User: How can a small protein cover exposed hydrophobic side chains while also satisfying the polar groups around them? That is the problem at this site on a DUF7053 domain-containing protein from Hypocreales.

Target: MSSWLNTTATLQNVTTLPAGISIAKALEVIQNHNLHMQCDPHMVKYESIPRPSKVETPTIPANSGLVAVGEPEYYCVTDKVHTLPAGLWDSNVESTNEFVNLEKGVFVRLYSPLNVVMETVWTVRENGNGGIELVEDVLIKASRLLVGTVKNMCSTNWTTFHGKIVNLMKEGSSSSS

Starting minibinder: KEITITLYLRNDDDDDDDMLMRQTFTVDDDGNVSFAVALLLAAARDNGISPENVRIVVRVRPQ

The predicted pose of the binder on its target:
Amino acid sequence: MSSWLNTTATLQNVTTLPAGISIAKALEVIQNHNLHMQCDPHMVKYESIPRPSKVETPTIPANSGLVAVGEPEYYCVTDKVHTLPAGLWDSNVESTNEFVNLEKGVFVRLYSPLNVVMETVWTVRENGNGGIELVEDVLIKASRLLVGTVKNMCSTNWTTFHGKIVNLMKEGSSSSS
Amino acid sequence: KEITITLYLRNDDDDDDDMLMRQTFTVDDDGNVSFAVALLLAAARDNGISPENVRIVVRVRPQ
Repeated sequence: MSSWLNTTATLQNVTTLPAGISIAKALEVIQNHNLHMQCDPHMVKYESIPRPSKVETPTIPANSGLVAVGEPEYYCVTDKVHTLPAGLWDSNVESTNEFVNLEKGVFVRLYSPLNVVMETVWTVRENGNGGIELVEDVLIKASRLLVGTVKNMCSTNWTTFHGKIVNLMKEGSSSSS
Repeated sequence: KEITITLYLRNDDDDDDDMLMRQTFTVDDDGNVSFAVALLLAAARDNGISPENVRIVVRVRPQ
């Protein structure tokens, strides 16, 4: 009867930052919404929008004591998605993105077709070895039909995104602007 | 105009297909329609649903 009801899946992507990048610089980069969105290799364009009437009230995950430090900002983001191998069929997909800066990171909620919702918490933290990590925690809310496929898509494309973010952190640490 | 995507799965025990999923889009969402179809096909494959048991219907209706 209801075997295809919505469910959740989670994943975590972690990148160790190169030496010389401070926590403050890392936060500056990920909390700059323009820079953050520009690092998505699929992003074609975005525009600021008013809060859509159908989005839920922002909910920051209470685990680990994350604290919002800004108001939610909303964007209509257009991504180019390759729906067939070798770029045989490309689609421009519009999604609503919600960004909320946090004391130690940024919360991003994405609304996409077929009622897929992804809630991502980006944080910067010290690890047990004295290094600094960029941590991306993703919660996927989708139909049981879709959730595994969406999780696989998230798991295969994150390294380019993290790599671009780290490059911006490195550029800002050694040069102006 | 409205664009409706419906995913049907062939029922093992009769000739009627079960509707698994449906979403309606506006005309401005044509890239989203294409993505939704691709996602449904990938999801059917990932769930081990044989292609002969899958039917995706796209309908366009005037407003």

Advisor: All structures and binding outcomes here are computed, not measured. Initially, the binder's first helix and second strand cover target Val81, Val93, Pro113, Leu114, Leu145 and Leu146, with hydrogen bonds alongside. Each trial makes substitutions in the reference, meaning the best binder so far.

User: What does Ser34Asn + Ala43Ile + Asn47Ala do?

Advisor: It is predicted to weaken binding greatly, leaving no reliable pose. In the reference helix, Ala43 sits against target Leu145 and Leu146, Asn47 hydrogen-bonds to the target Leu145 backbone, and Ser34 grazes target Trp89. Crowding by isoleucine or loss of that bond could be responsible.

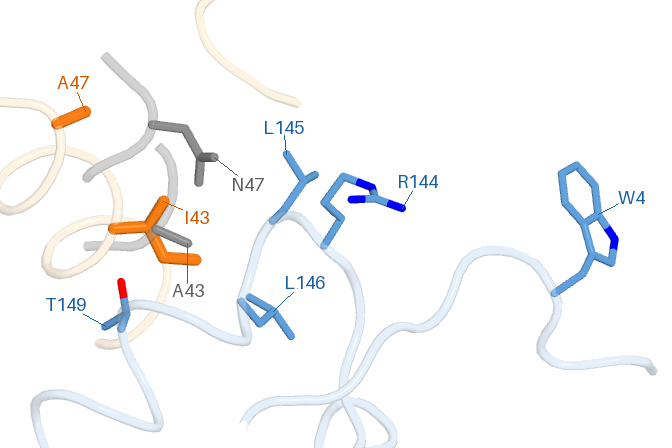
Ala43Ile and Asn47Ala near target Leu145 and Leu146, with old side chains gray, new ones orange and target residues blue. Dashes in these pictures mark polar contacts in a single prediction; the description keeps to bonds found in a majority of the models.

User: And Gln23His + Ala36Ser + Ala42Gln?

Advisor: A large predicted loss, with no dependable complex to inspect. Binder Gln23 and Ala36 both originally touch target Leu114, while Ala42 skims target Thr149. A serine hydroxyl may suit the leucine surface poorly, but the trial doesn't isolate it.

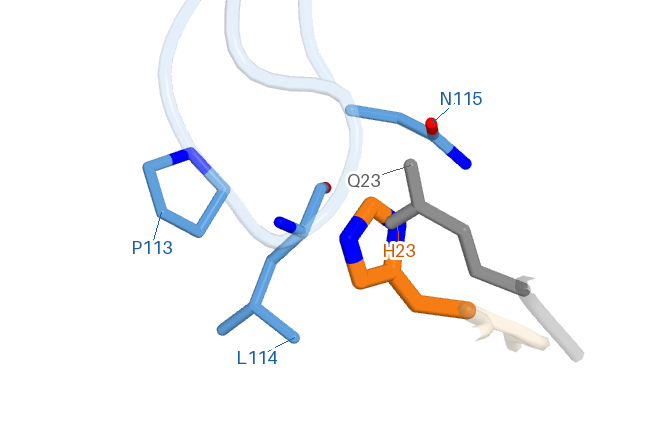
Gln23His beside target Pro113, Leu114 and Asn115.

User: What about Asn32Asp + Phe35Leu + Ala42Leu?

Advisor: These helix substitutions are expected to reduce affinity. Asp32 loses contact with target Val93 and the hydrogen bond to the target Glu94 backbone. Leu35 no longer reaches target Met153, and Leu42 adds little. Thinner coverage may outweigh a new bond from binder Gln23 to target Asn115.

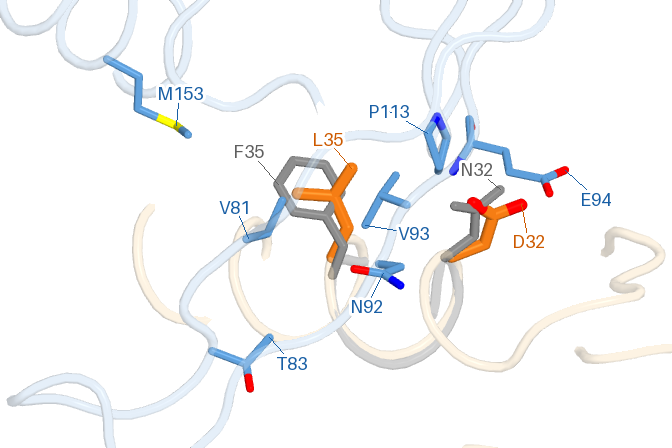
Phe35Leu and Asn32Asp among target Val93, Glu94, Pro113 and Met153.

User: How does Phe35Tyr + Ala42Gln fare?

Advisor: It is predicted to strengthen binding and becomes the reference. Tyr35 keeps an aromatic ring against target Val81, Val93 and Pro113, though it leaves target Met153. The longer Gln42 now rests against target Thr149, which alanine hardly reaches. Either substitution could supply the benefit.

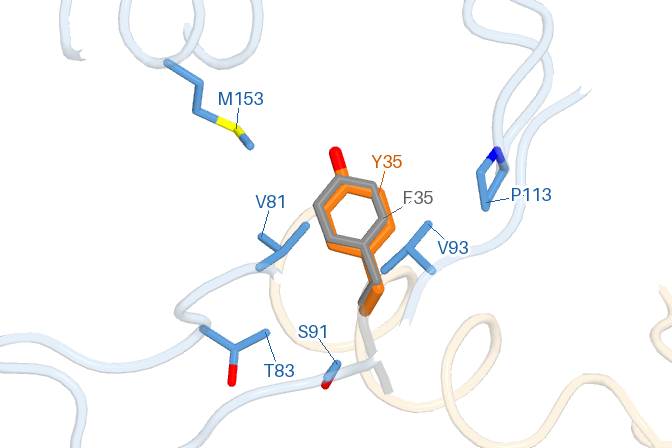
Phe35Tyr with target Val81, Val93, Pro113 and Met153.

User: What follows from Gln23His + Ser34Glu + Arg61His?

Advisor: A predicted gain, and all three carry forward. On the second strand, His23 keeps contact with target Leu114 and hydrogen-bonds to target Asn115. On the helix, Glu34 reaches farther than serine, bonding to target Trp89 and Ser91. These polar pairings plausibly explain the gain, since binder position 61 has no lasting target contact either way.

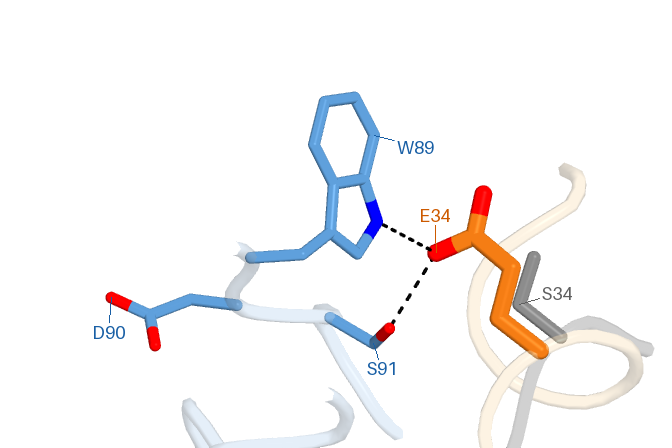
Ser34Glu beside target Trp89, Asp90 and Ser91.

User: And Ala43Leu + Asp46Glu?

Advisor: Expected affinity falls sharply, and the binder cannot be placed reliably. Leucine may crowd target Leu145 and Leu146, as isoleucine may earlier. Lengthening binder Asp46 could also disturb its hydrogen bond to target Thr149.

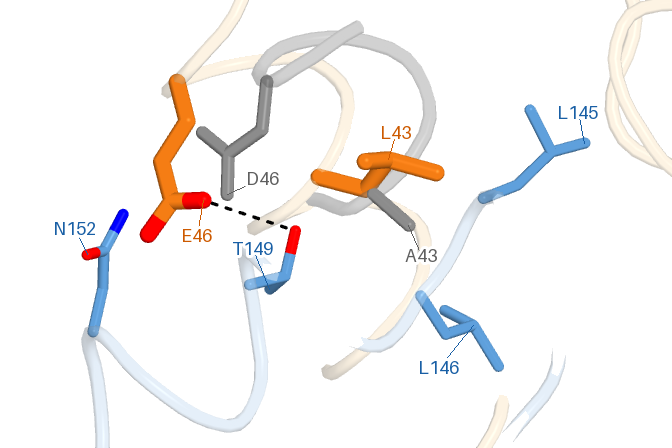
Ala43Leu and Asp46Glu near target Leu145, Leu146 and Thr149.

User: What happens with Met19Ile + Met21Asp + Asn47His?

Advisor: This is expected to enhance affinity and becomes the reference. Strand residue 21 trades methionine's contact with target Leu146 for a hydrogen bond to target Ser143 and contact with target Leu145. His47 keeps the bond to that leucine's backbone and also leans against the residue. Binder position 19 stays off the interface. Elsewhere, binder His23 bonds to the target Leu114 backbone, and the binder Thr24 backbone to target Asn115, suggesting a better seated strand.

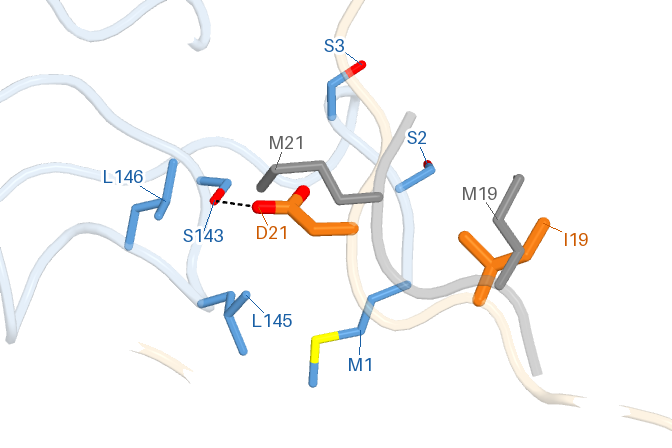
Met21Asp and Met19Ile with target Ser143, Leu145 and Leu146.

User: What about Asp28Ser + Asp29Ser + Asn32Asp?

Advisor: Predicted binding is essentially unchanged, so the reference stays. The loop serines remove negative charges near target Glu94, and Ser29 bonds to the target Asn92 backbone. Asp32 keeps its bond to the target Glu94 backbone but loses target Val93 and brings in another acid, so the effects may cancel.

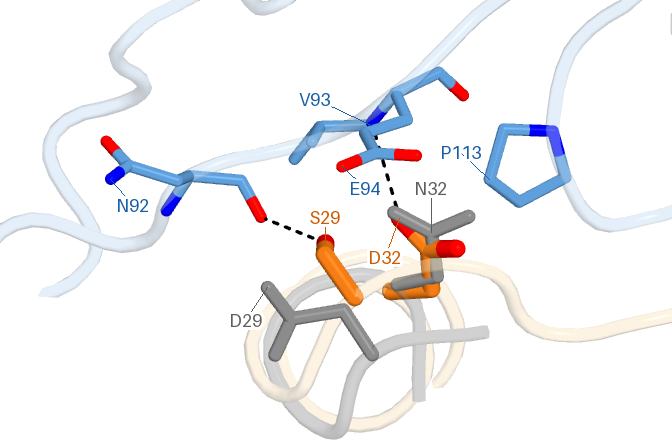
Asn32Asp and Asp29Ser near target Asn92, Val93 and Glu94.

User: And Asp21Met + Phe25Tyr + Ala36His?

Advisor: Binding is predicted to weaken severely, with no trustworthy pose. Methionine cannot reproduce the bond to target Ser143. Binder Phe25 and Ala36 both adjoin target Leu114 in the reference, where an added hydroxyl or a bulky imidazole may not fit.

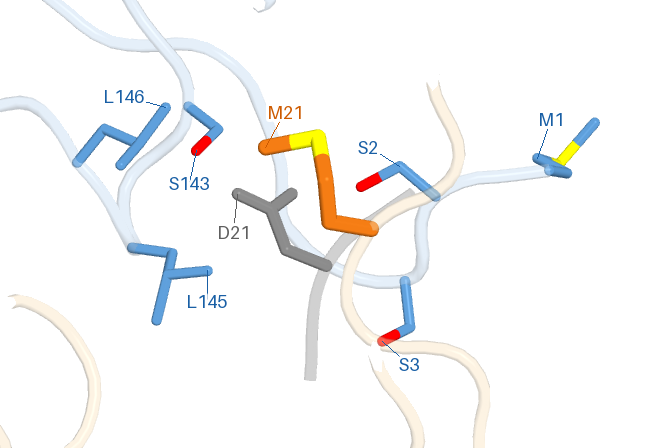
Asp21Met near target Ser143, Leu145 and Leu146.

User: How about Asp21Met + His23Gln + Tyr35Phe?

Advisor: Restoring these starting residues gives a predicted loss. Met21 touches target Leu114, Leu145 and Leu146, Phe35 regains target Met153, and Gln23 keeps histidine's hydrogen bonds but covers less surface. The bonds from binder Asp21 to target Ser143 and binder Thr24 to target Asn115 disappear. The added hydrophobic contact apparently doesn't compensate.

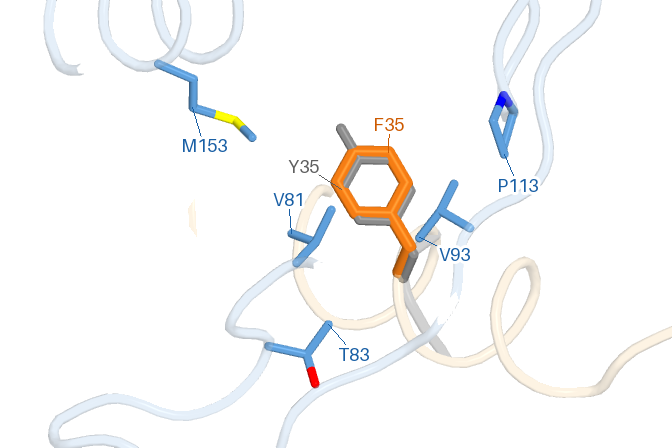
Tyr35Phe among target Val81, Val93, Pro113 and Met153.

User: What does Asp29Lys + Asp46Gln do?

Advisor: It is expected to reduce affinity. Locally it looks attractive: Lys29 forms a salt bridge with target Glu94, and Gln46 still bonds to target Thr149. However, binder Asp21 and His23 lose their bonds to target Ser143 and the target Leu114 backbone, respectively, so the cost may lie along the strand.

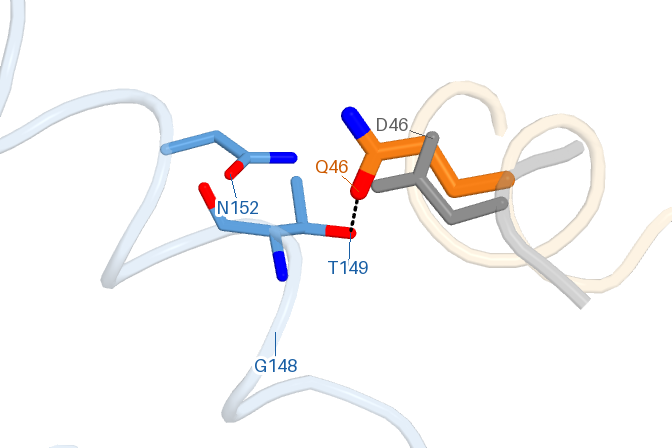
Asp46Gln beside target Gly148, Thr149 and Asn152.

User: And Phe25Ile + Asp28Glu + Asn32Phe?

Advisor: The predicted loss is large. Ile25 keeps target Leu114 but loses target Pro113. Phe32 touches both, yet gives up target Val93 and cannot make asparagine's hydrogen bond to the target Glu94 backbone. Glu28 finds no stable partner. Hydrophobic bulk at binder position 32 seems a poor replacement for what is lost.

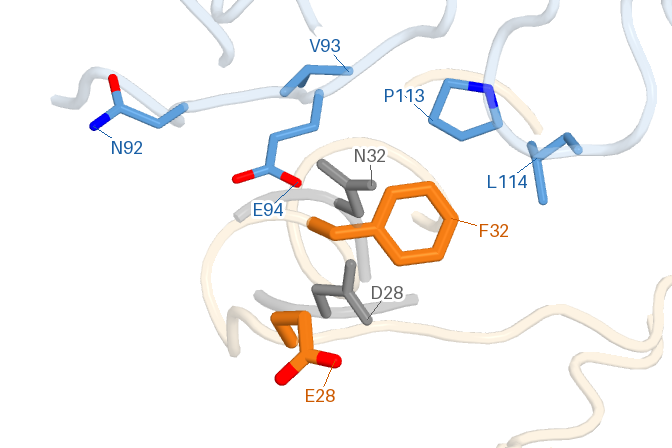
Asn32Phe and Asp28Glu with target Val93, Glu94, Pro113 and Leu114.

User: What comes of Ala36Phe + Ala43Leu + His47Tyr?

Advisor: Much weaker predicted binding, without a credible arrangement of the complex. Both alanines face target leucines, so enlarging them probably holds the helix away. Tyrosine may also forfeit histidine's bond to the target Leu145 backbone.

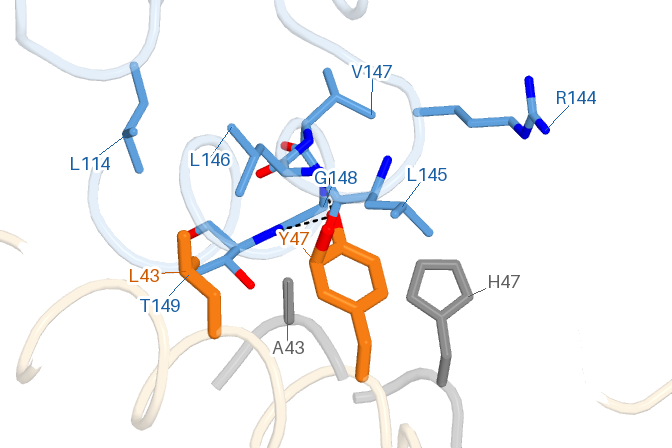
His47Tyr and Ala43Leu near target Leu114, Leu145 and Leu146.

User: What about Ile19Lys + Asp28Asn?

Advisor: It is expected to reduce affinity substantially. Neither new residue holds a target contact, and Asn28 removes a like charge near target Glu94. Binder Asp21 and His23 again lose their bonds to target Ser143 and Leu114, but the local contacts don't explain why.

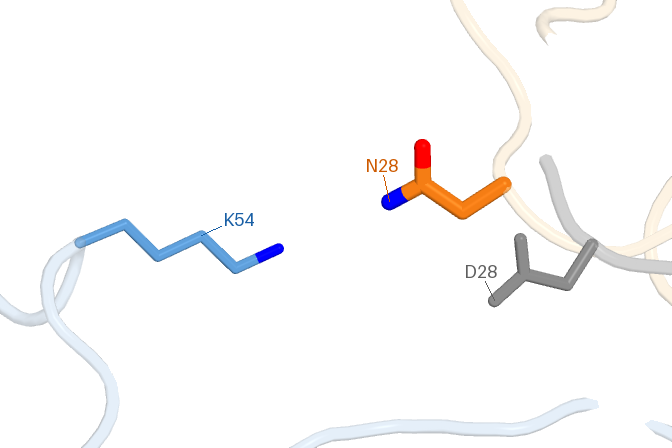
Asp28Asn with target Lys54, the old binder overlaid on the new pose.

User: And Asp18Glu + Asp28Ser?

Advisor: Expected affinity holds about level, and neither substitution is kept. Binder position 18 remains off the interface. Ser28 replaces a likely repulsion from target Glu94 with a hydrogen bond, perhaps worth little where water can compete.

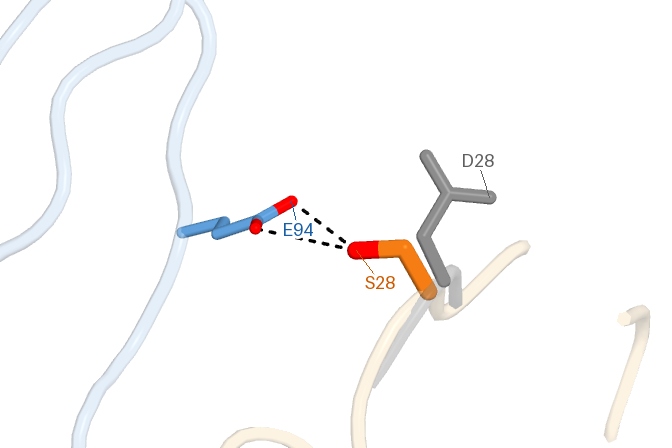
Asp28Ser beside target Glu94.

User: How does Tyr35Leu + Leu40Phe fare?

Advisor: It brings a steep predicted loss. Leu35 no longer reaches target Val81. Phe40 extends beyond target Leu114 to target Leu145 and Leu146, while binder Ala43 loses the latter and binder Thr24 loses its bond to target Asn115. The new ring may displace its neighbours.

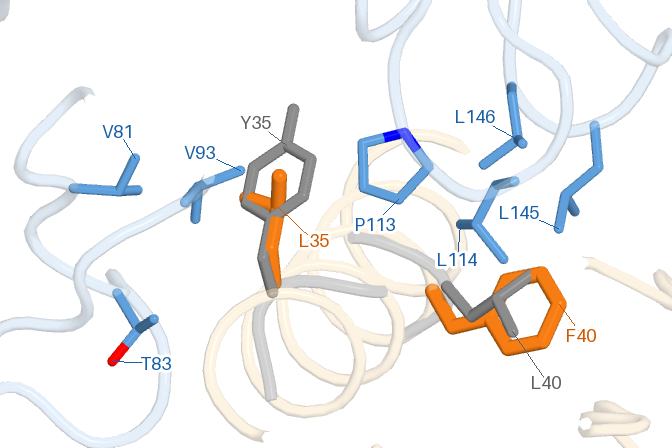
Tyr35Leu and Leu40Phe with target Val81, Val93, Leu114 and Leu146.

User: And Asp29Leu + Tyr35Val?

Advisor: The pair is predicted to weaken binding. Leu29 touches target Glu94 without charge repulsion, but the short Val35 loses target Pro113, and binder Glu34 loses its nonpolar contact with target Trp89. Valine probably cannot span this patch as a ring does.

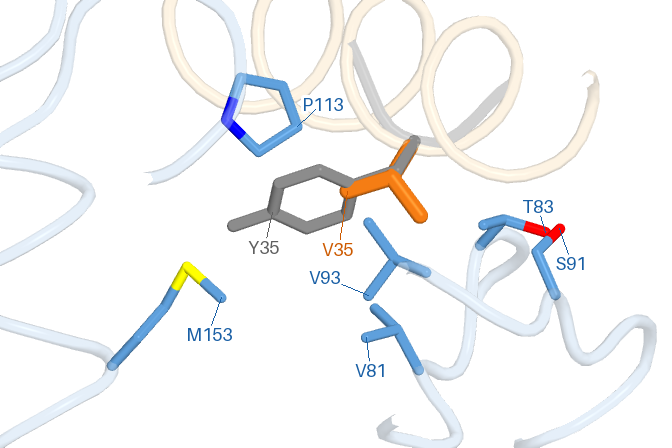
Tyr35Val among target Val81, Val93 and Pro113.

User: What does Asp21Asn + Phe25Leu do?

Advisor: It is expected to reduce affinity greatly. Asn21 lets go of target Ser143 and Leu145, Leu25 loses target Pro113, and binder His23 loses its bonds to target Leu114 and Asn115. Though conservative, these substitutions together appear to unseat the strand.

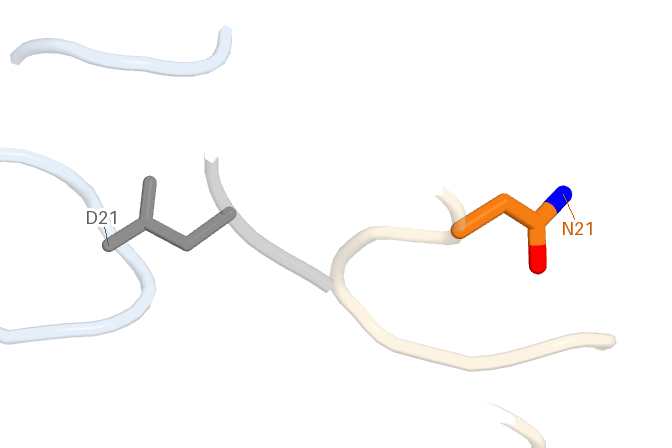
Asp21Asn, with the old binder overlaid on the new pose and no target residue near enough to draw.

User: And Leu20Met + Glu34Gln?

Advisor: A predicted loss. Gln34 exchanges hydrogen bonds to target Trp89 and Ser91 for one to the target Asp90 backbone, suggesting that a carboxylate suits those donors better. Met20 loses a marginal touch on target Leu145, and the strand's bonds to target Ser143 and Leu114 also vanish, so the cause is uncertain.

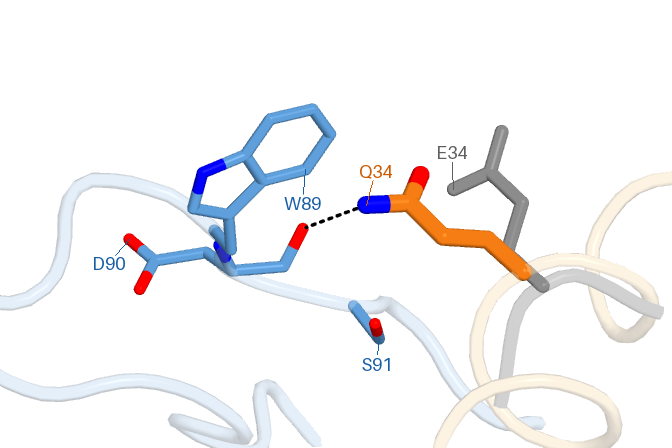
Glu34Gln beside target Trp89, Asp90 and Ser91.

User: Which design is best overall?

Advisor: The reference from the seventh trial, predicted to bind far better than the start. It carries Met19Ile + Met21Asp + Gln23His + Ser34Glu + Phe35Tyr + Ala42Gln + Asn47His + Arg61His.

Final sequence: KEITITLYLRNDDDDDDDILDRHTFTVDDDGNVEYAVALLLQAARDHGISPENVRIVVRVHPQ

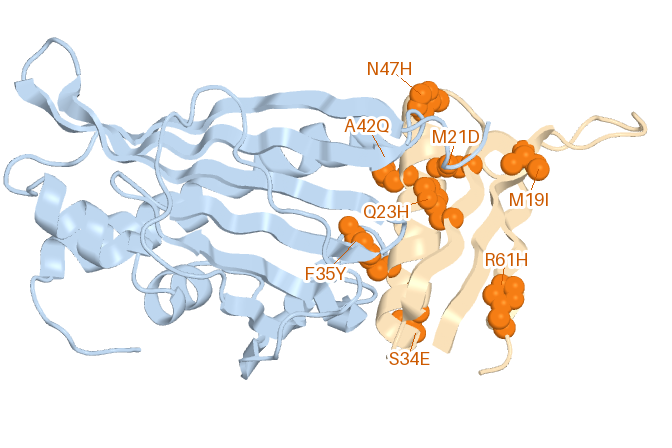
The final complex, with the target pale blue, the binder pale orange and side chains that differ from the start as orange spheres.

User: What does this target want from a binder?

Advisor: The predictions favor a closely fitted hydrophobic centre edged with hydrogen bonds, although substitutions come in groups, so individual preferences are inferred. In the centre, they favor aromatic binder residues: Phe25 against target Pro113 and Leu114, and Tyr35 across target Val81, Val93 and Pro113. Binder Leu39 and Leu40, with the small Ala36 and Ala43, cover the target leucines.

Around the edge, the favored binder strand pairs Asp21 with target Ser143, His23 with target Leu114 and Asn115, and the Thr24 backbone with target Asn115. The helix offers Asn32 to the target Glu94 backbone, Glu34 to target Trp89 and Ser91, Gln42 and Asp46 to target Thr149, and His47 to the target Leu145 backbone.

The predictions argue against enlarging binder positions 36 and 43, replacing the rings at 25 and 35 with aliphatic side chains, or disturbing the strand's hydrogen bonds. Trials that relieve the like charges near target Glu94 yield no predicted gain, so an appealing local change needs checking against the whole interface.